Q: A lysine on one of the target's helices meets a glutamate of the nanobody, beside a strand surface rich in nonpolar side chains. The target is bacterial holo-[acyl-carrier-protein] synthase, and both chains are numbered sequentially.

Target: MIVGIGIDIVNIKRFRKKIDENPSLLKRVLTQKEIEIFKEFHDPVPHYAGRFALKEAIIKAAKERLNIKGFKDIEILKESDGSPILVKPTNCKLHISLSHEDDFVVAVAVLEE

Starting nanobody: QVQLAETGGGLVQPGGARTLSCAASESISSLYIMGWYRQAPGKPRELVAEIIRGGFKTYGDSLKGRFTISRDNAANTVNLQMNNLAPEDTALYYCNALRYEGGVSREYWGQGTQVTVSS

Predicted complex (target, then binder):
């Protein structure tokens, strides 16, 4: 049974400007592993924006159900094909996806119970 | 449901080397993360090393270079090679795995194997 749904959209250019102006912001939102898995990419910023959008979507879908207190309580890594893998929180059924178009990334999260 | 079994612990002299192995009750290729944590008496449990499906590796602070994690698909084990061991490496070493399936991540722990570096 679906008990929550969340969606979020992030403007990548605006996100990049915020990170450039305050580089410590990235470490407040993303885990070290999330930063490391994209670090060797030509341009990792769209992927970091995607993780931020996914975390926002997850928080909207979960509300109070998963005891999420901050962005770092959520960790999203990846498969070799690039698909996102939710590794924290555990023991919950969360379906996540994202898509990029031009300057935007859209993320969706669906919580089942 | 995933059972993890550690082997390879024991007494080691300073400067020595040792390999820990973790066997899983299912194929290690189906586990998204496998890794090693350790806990010394009176200290919190800490990450030693982990390997993510696809090969990405993470090490605890100051352990890269001395410790190496690897997958052995033929033996169905994840191994931790430990070199240049010192008394501060004395700890109970735990295997850890994360399984991802159908939108669910589940974490599993082994019972631990003791490594003791004599002073």
């Amino acid at each position: 049974m679906i008990v929550g749904i969340g969606i979020d959209i992030v403007n990548i250019k605006r996100f990049r400007k915020k990170i450039d102006e305050n580089p410590s912001l990235l470490k407040r939102v993303l885990t070290q592993k999330e930063i490391e898995i994209f670090k060797e990419f030509h341009d990792p910023v769209p992927h970091y924006a995607g993780r931020f959008a996914l975390k926002e979507a997850i928080i909207k879908a979960a509300k109070e159900r998963l005891n999420i207190k901050g962005f770092k309580d959520i960790e999203i890594l990846k498969e070799s094909d690039g698909s996102p893998i939710l590794v924290k929180p555990t023991n919950c059924k969360l379906h996540i996806s994202l898509s990029h178009e031009d300057d935007f990334v859209v993320a969706v999260a669906v919580l089942e119970e | 449901q995933v059972q993890l079994a550690e082997t390879g612990g024991g007494l080691v002299q300073p400067g020595g080397a040792r390999t820990l192995s973790c066997a899983a009750s299912e194929s290690i290729s189906s586990l998204y993360i496998m890794g090693w944590y350790r806990q010394a008496p009176g200290k919190p449990r800490e990450l030693v090393a982990e390997i993510i499906r696809g090969g990405f590796k993470t090490y605890g602070d100051s352990l890269k270079g001395r410790f190496t994690i690897s997958r052995d698909n033929a033996a169905n084990t994840v191994n931790l090679q430990m070199n240049n061991l010192a008394p501060e490496d004395t700890a109970l070493y735990y295997c850890n795995a994360l399984r991802y399936e159908g939108g669910v991540s589940r974490e599993y722990w082994g019972q631990g194997t003791q490594v003791t570096v004599s002073s």

What is the evidence on binding?

A: Structures are computed and each verdict comes from a prediction of interface quality, so nothing is measured.

Q: What does Ile33→Glu/Lys57→Ile do? The binder's Ile33 grazes target Leu77 and Val87, and Lys57 has no steady partner.

A: Predicted affinity is higher, and this mutant becomes the baseline. Glu33 lightly touches target Lys33 and Val87, while Ile57 stays unengaged. An acid near that lysine may help, though neither substitution is tested alone.

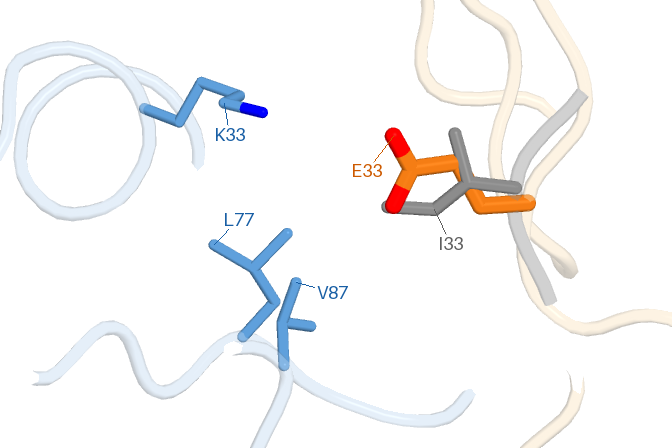
Ile33→Glu near target Lys33, Leu77 and Val87, with the old side chain gray, the new one orange and target residues blue. Dashes in these pictures mark polar contacts in a single prediction; the description keeps to bonds found in a majority of the models.

Q: And Tyr32→Phe/Val104→Ile? Tyr32 rests on target Leu77, Lys78, Glu79, Ile85 and Val87, hydrogen bonding to the Lys78 backbone. Val104 meets target Asn91, Cys92 and Lys93.

A: A large predicted loss. Phe32 keeps only the three nonpolar partners, and Ile104 only Lys93. Either thinned contact could be responsible.

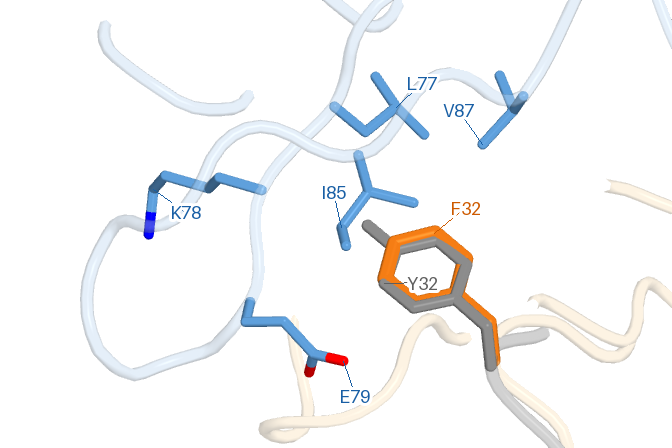
Tyr32→Phe with target Leu77, Lys78, Glu79, Ile85 and Val87.

Q: In CDR2, Glu50 forms a salt bridge with target Lys33, and Ile52 brushes target Leu77 and Lys78. How does Glu50→Asp/Ile52→Leu fare?

A: It comes out ahead in the prediction and is carried forward. Asp50 keeps the bridge, and Leu52 settles against Leu77. The binder's Tyr37 and Leu47 now reach Lys33, and its Tyr59 backbone bonds to target Gln32. The shorter acid may let the helix approach, outweighing a few contacts lost elsewhere.

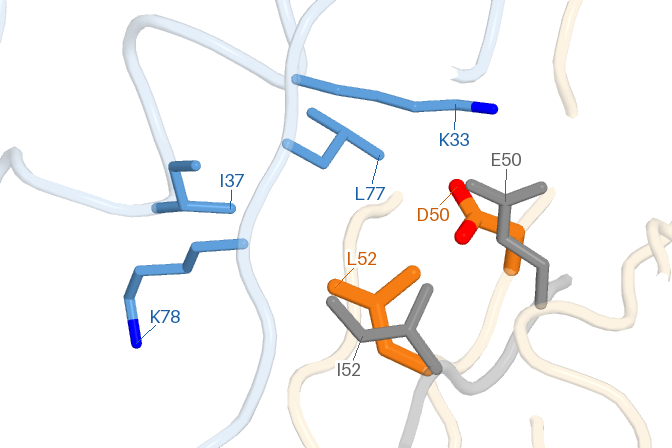
Glu50→Asp/Ile52→Leu with target Lys33, Ile37, Leu77 and Lys78.

Q: What about Leu98→Glu/Tyr100→Phe/Glu107→Asp in CDR3? Leu98 lies on target Val87 and Tyr100 on Ile85, while Glu107 skims Thr90.

A: Predicted affinity is much lower, with no reliable binding arrangement. Putting a charge against nonpolar Val87 is a plausible cause.

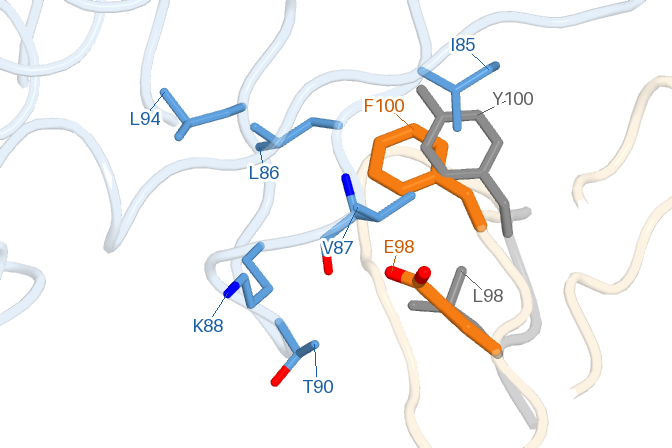
Tyr100→Phe and Leu98→Glu overlaid on the baseline pose, with target Ile85, Leu86, Val87, Lys88, Thr90 and Leu94.

Q: Take Asp50→Glu/Ile57→Lys/Val104→Ile. Asp50 pairs with target Lys33, Ile57 is unengaged, and Val104 touches target Asn91 and Lys93.

A: This is a far poorer predicted binder. The salt bridge survives, but the contacts from binder Tyr37, Leu47 and Tyr59 vanish, which fits the idea that a longer residue 50 holds the helix away. Ile104 also loses Asn91.

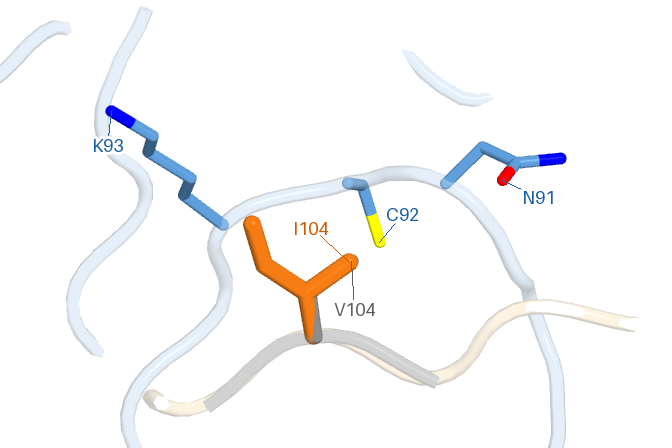
Val104→Ile with target Asn91, Cys92 and Lys93.

Q: And Tyr32→Leu/Arg53→Phe/Phe56→Leu? Tyr32 covers the target's Leu77 patch, Arg53 pairs with its Glu79, and Phe56 leans on its Glu36 and Ile37.

A: It falls far behind in the prediction, and the nanobody cannot be placed with confidence. Two contacting rings and a salt bridge go together, so their shares cannot be separated.

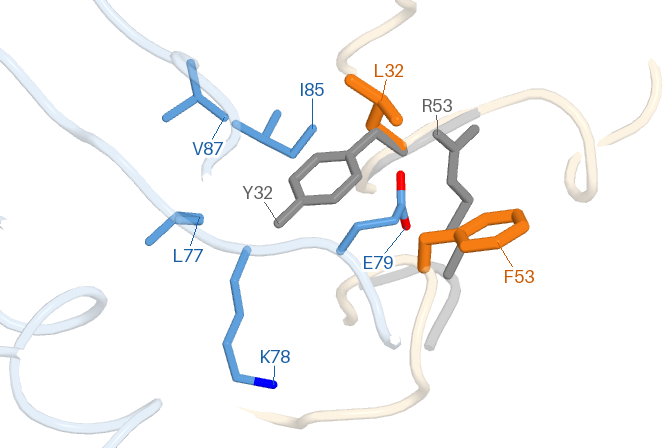
Tyr32→Leu and Arg53→Phe overlaid on the baseline pose, with target Leu77, Lys78, Glu79, Ile85 and Val87.

Q: Leu52 contacts target Leu77, Tyr100 contacts Ile85, and Arg106 just reaches Asn91. What follows from Leu52→Ile/Tyr100→Phe/Arg106→Lys?

A: The predicted loss is large. Phe100 keeps Ile85 and adds target Leu86, and Lys106 remains marginal. However, Ile52 only grazes Leu77, and binder Ser105 loses its hydrogen bond to the Leu86 backbone. Even conservative substitutions may disturb the fit.

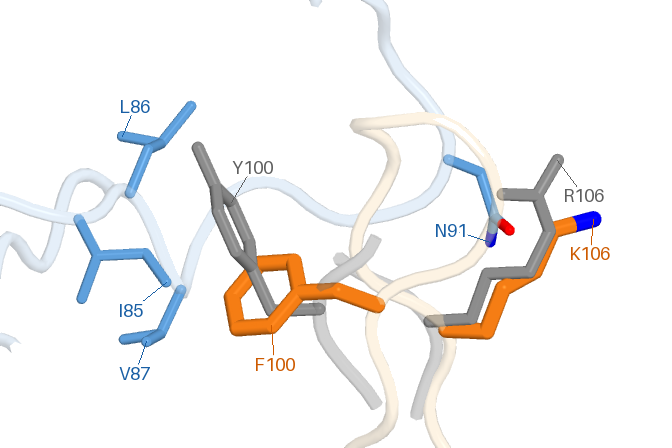
Tyr100→Phe and Arg106→Lys with target Ile85, Leu86, Val87 and Asn91.

Q: What of Tyr32→Phe/Gly102→Glu? Tyr32 has its usual patch and hydrogen bond, and Gly102 barely meets target Lys93.

A: A predicted gain, giving a new baseline. Phe32 keeps the whole patch this time, so the hydroxyl appears dispensable. Glu102 lies loosely by target Lys93 and His95, where an acid may be welcome, and binder Gly103 regains a backbone hydrogen bond with target Leu94.

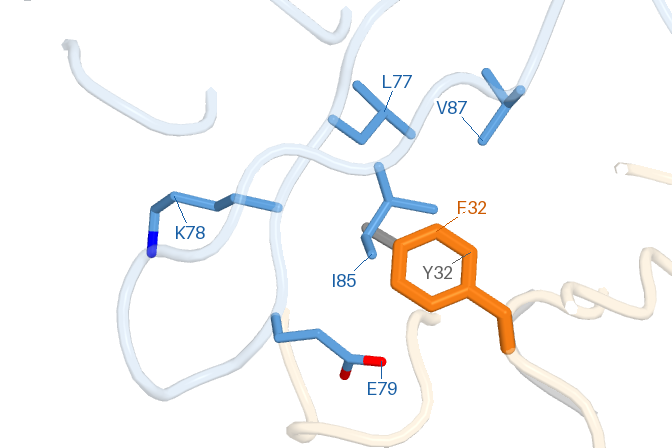
Tyr32→Phe beside target Leu77, Lys78, Glu79, Ile85 and Val87.

Q: How about Leu98→Asp/Ser105→Gly? Both original residues touch target Val87. Ser105 also meets Thr90 and hydrogen bonds to the backbones of Leu86 and Asn91.

A: Predicted affinity drops steeply, and no dependable pose emerges. An acid again replaces a nonpolar contact, while glycine removes a bonding hydroxyl and may loosen the loop.

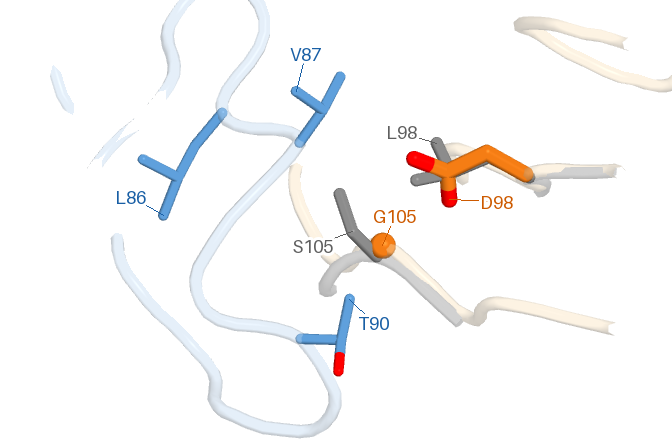
Ser105→Gly and Leu98→Asp overlaid on the baseline pose, with target Leu86, Val87 and Thr90.

Q: And Phe56→Trp/Val104→Ile, where Phe56 sits on target Glu36 and Ile37, and Val104 on Lys93?

A: The mutant comes out behind in the prediction. Trp56 keeps Ile37 but loses Glu36, perhaps fitting the helix less well, although binder Asp61 gains a bond to target Gln32. Ile104 keeps Lys93; it appears in each of these losses only alongside other changes.

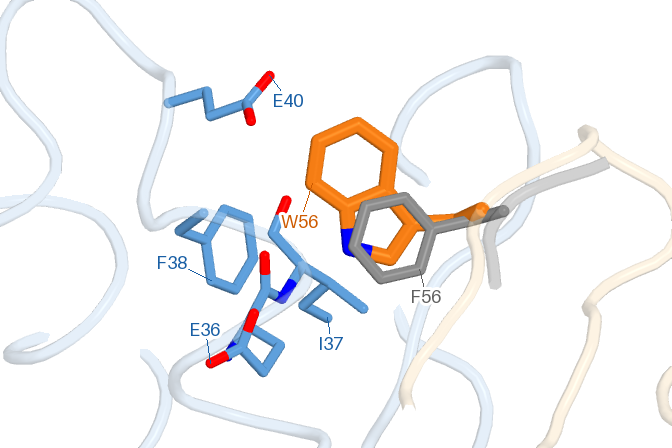
Phe56→Trp with target Glu36, Ile37, Phe38 and Glu40.

Q: Phe32 spans the target's Leu77 patch, and Arg53 bridges to its Glu79. What happens with Phe32→Val/Arg53→Asn?

A: It is a much poorer predicted binder. Val32 reaches only Ile85, Asn53 has no lasting partner, and several contacts around target Lys33 fade. Both replacements seem too short, and asparagine lacks the charge.

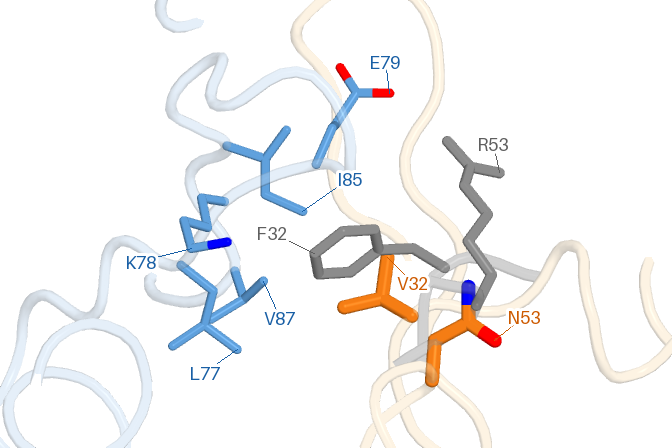
Phe32→Val/Arg53→Asn with target Leu77, Lys78, Glu79, Ile85 and Val87.

Q: Consider Asp50→Asn/Gly103→Arg/Arg106→Tyr. Asp50 pairs with target Lys33, Gly103 bonds backbone to backbone with Leu94, and Arg106 hydrogen bonds to Asn91.

A: Predicted affinity rises, and all three are kept. Asn50 still touches Lys33 without a salt bridge, and Tyr106 only skims Asn91. Arg103 gives up the backbone bond but lies against target Lys93 and His95, while binder Val104 recovers Asn91 and Cys92. Broader packing may outweigh the lost polar links.

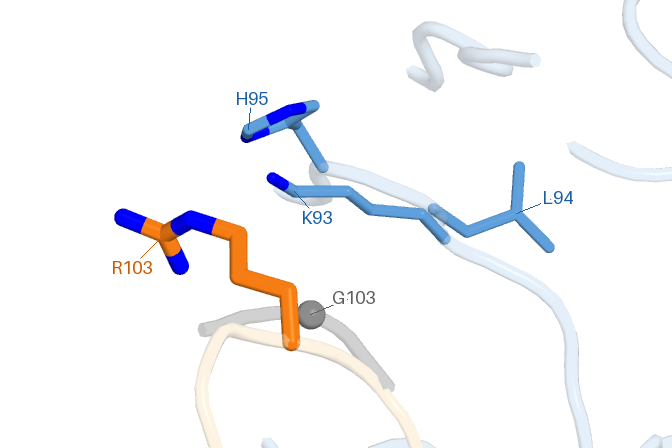
Gly103→Arg with target Lys93, Leu94 and His95.

Q: And Phe32→Asn/Leu52→Asp/Phe56→Ile? Phe32 covers its patch, Leu52 now grazes target Ile37, Leu77 and Lys78, and Phe56 rests on Glu36 and Ile37.

A: A heavy predicted loss, without a trustworthy pose. Removing both rings and bringing polar groups near Leu77 probably strips away much of the nonpolar contact.

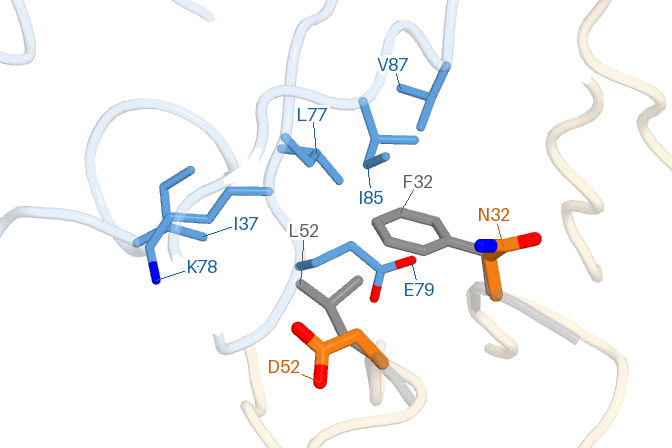
Phe32→Asn and Leu52→Asp overlaid on the baseline pose, with target Ile37, Leu77, Lys78, Glu79, Ile85 and Val87.

Q: What does Gly54→Ser/Leu98→Met do? Gly54 hardly touches target Ser80, and Leu98 lies on Val87.

A: Predicted affinity is essentially unchanged, so the baseline stays. Ser54 meets Ser80, and Met98 covers Val87 and Thr90. Binder Ser105 trades its Thr90 contact for hydrogen bonds to the target backbone. Another nonpolar residue seems tolerated at 98, but the added contacts bring no evident benefit.

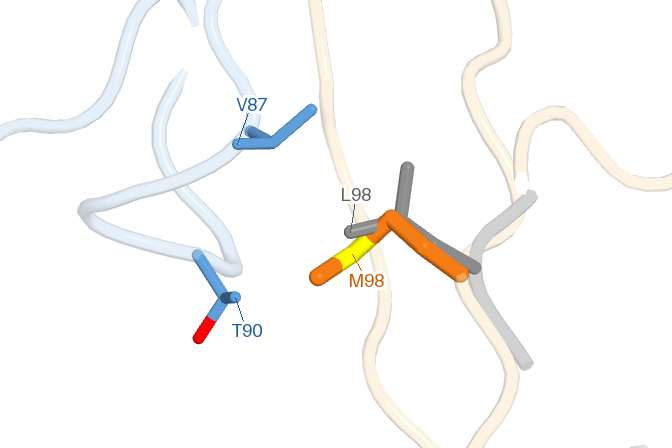
Leu98→Met with target Val87 and Thr90.

Q: How does Phe32→Asn/Asn50→Met/Gly54→Pro fare? The originals touch the target's Leu77 patch, Lys33 and, faintly, Ser80.

A: It lands far behind in the prediction, with its placement uncertain. Losing the ring at 32 may suffice, though methionine could crowd the lysine and proline could strain CDR2.

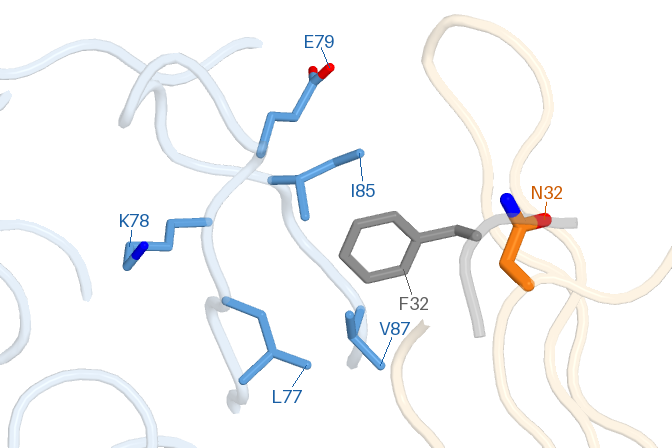
Phe32→Asn with target Leu77, Lys78, Glu79, Ile85 and Val87.

Q: And Phe56→Arg/Glu107→Asp? Phe56 leans on target Glu36 and Ile37, and Glu107 brushes Thr90.

A: Predicted affinity is far lower, and no convincing complex forms. Arginine might pair with Glu36 in principle, but probably covers Ile37 poorly. Asp107 may also contribute.

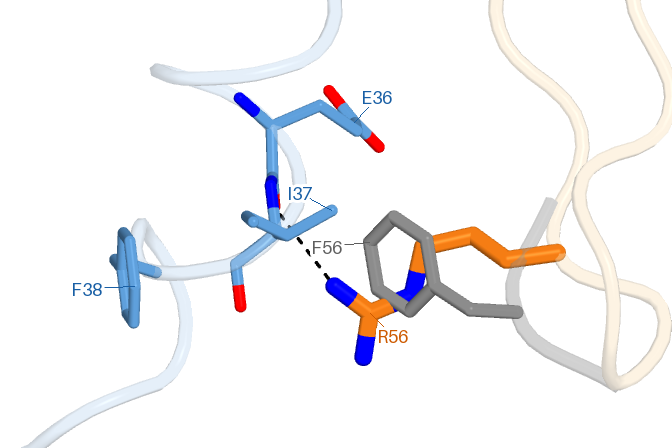
Phe56→Arg with target Glu36, Ile37 and Phe38.

Q: Which design is best overall?

A: The baseline reached with Asp50→Asn/Gly103→Arg/Arg106→Tyr, which also carries Phe32, Glu33, Leu52, Ile57 and Glu102. It is a far better predicted binder than the start, with a confidently modelled interface.

Its sequence: QVQLAETGGGLVQPGGARTLSCAASESISSLFEMGWYRQAPGKPRELVANILRGGFITYGDSLKGRFTISRDNAANTVNLQMNNLAPEDTALYYCNALRYEERVSYEYWGQGTQVTVSS

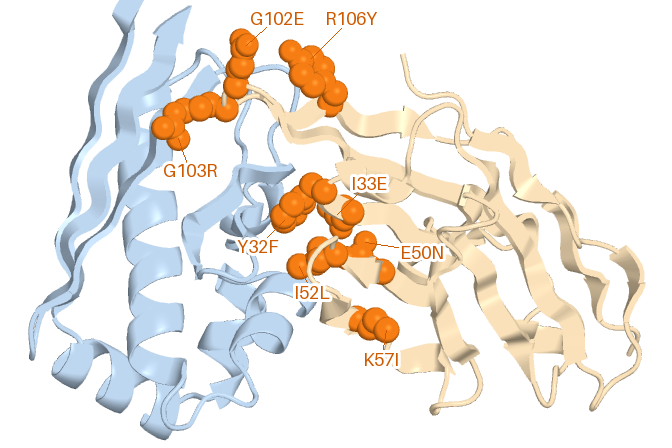
The whole final complex, with the target pale blue, the binder pale orange and side chains that differ from the start as orange spheres.

Q: What does this target want from a binder?

A: Most substitutions come in groups, so these preferences are inferences. On the strands, the predictions favor an aromatic ring at binder position 32 over the target's Leu77 patch, leucine or methionine at 98 on Val87, and Tyr100 on Ile85. They also favor Leu52 near Leu77 and Arg53 paired with Glu79.

On the helix, they favor Phe56 against target Glu36 and Ile37, and a short polar residue at binder position 50 beside target Lys33. In the best design, binder Glu33 supplies the salt bridge to that lysine, despite lying near target Glu75, and framework Tyr37 and Leu47 surround it. In CDR3, they favor Arg103 along target Lys93 and His95, Val104 beside it, and Ser105 bonding to the target backbone.

The predictions argue against small or nonaromatic residues at binder position 32, acids at 52 or 98, isoleucine at 104, and giving up Arg53, Phe56 or Ser105.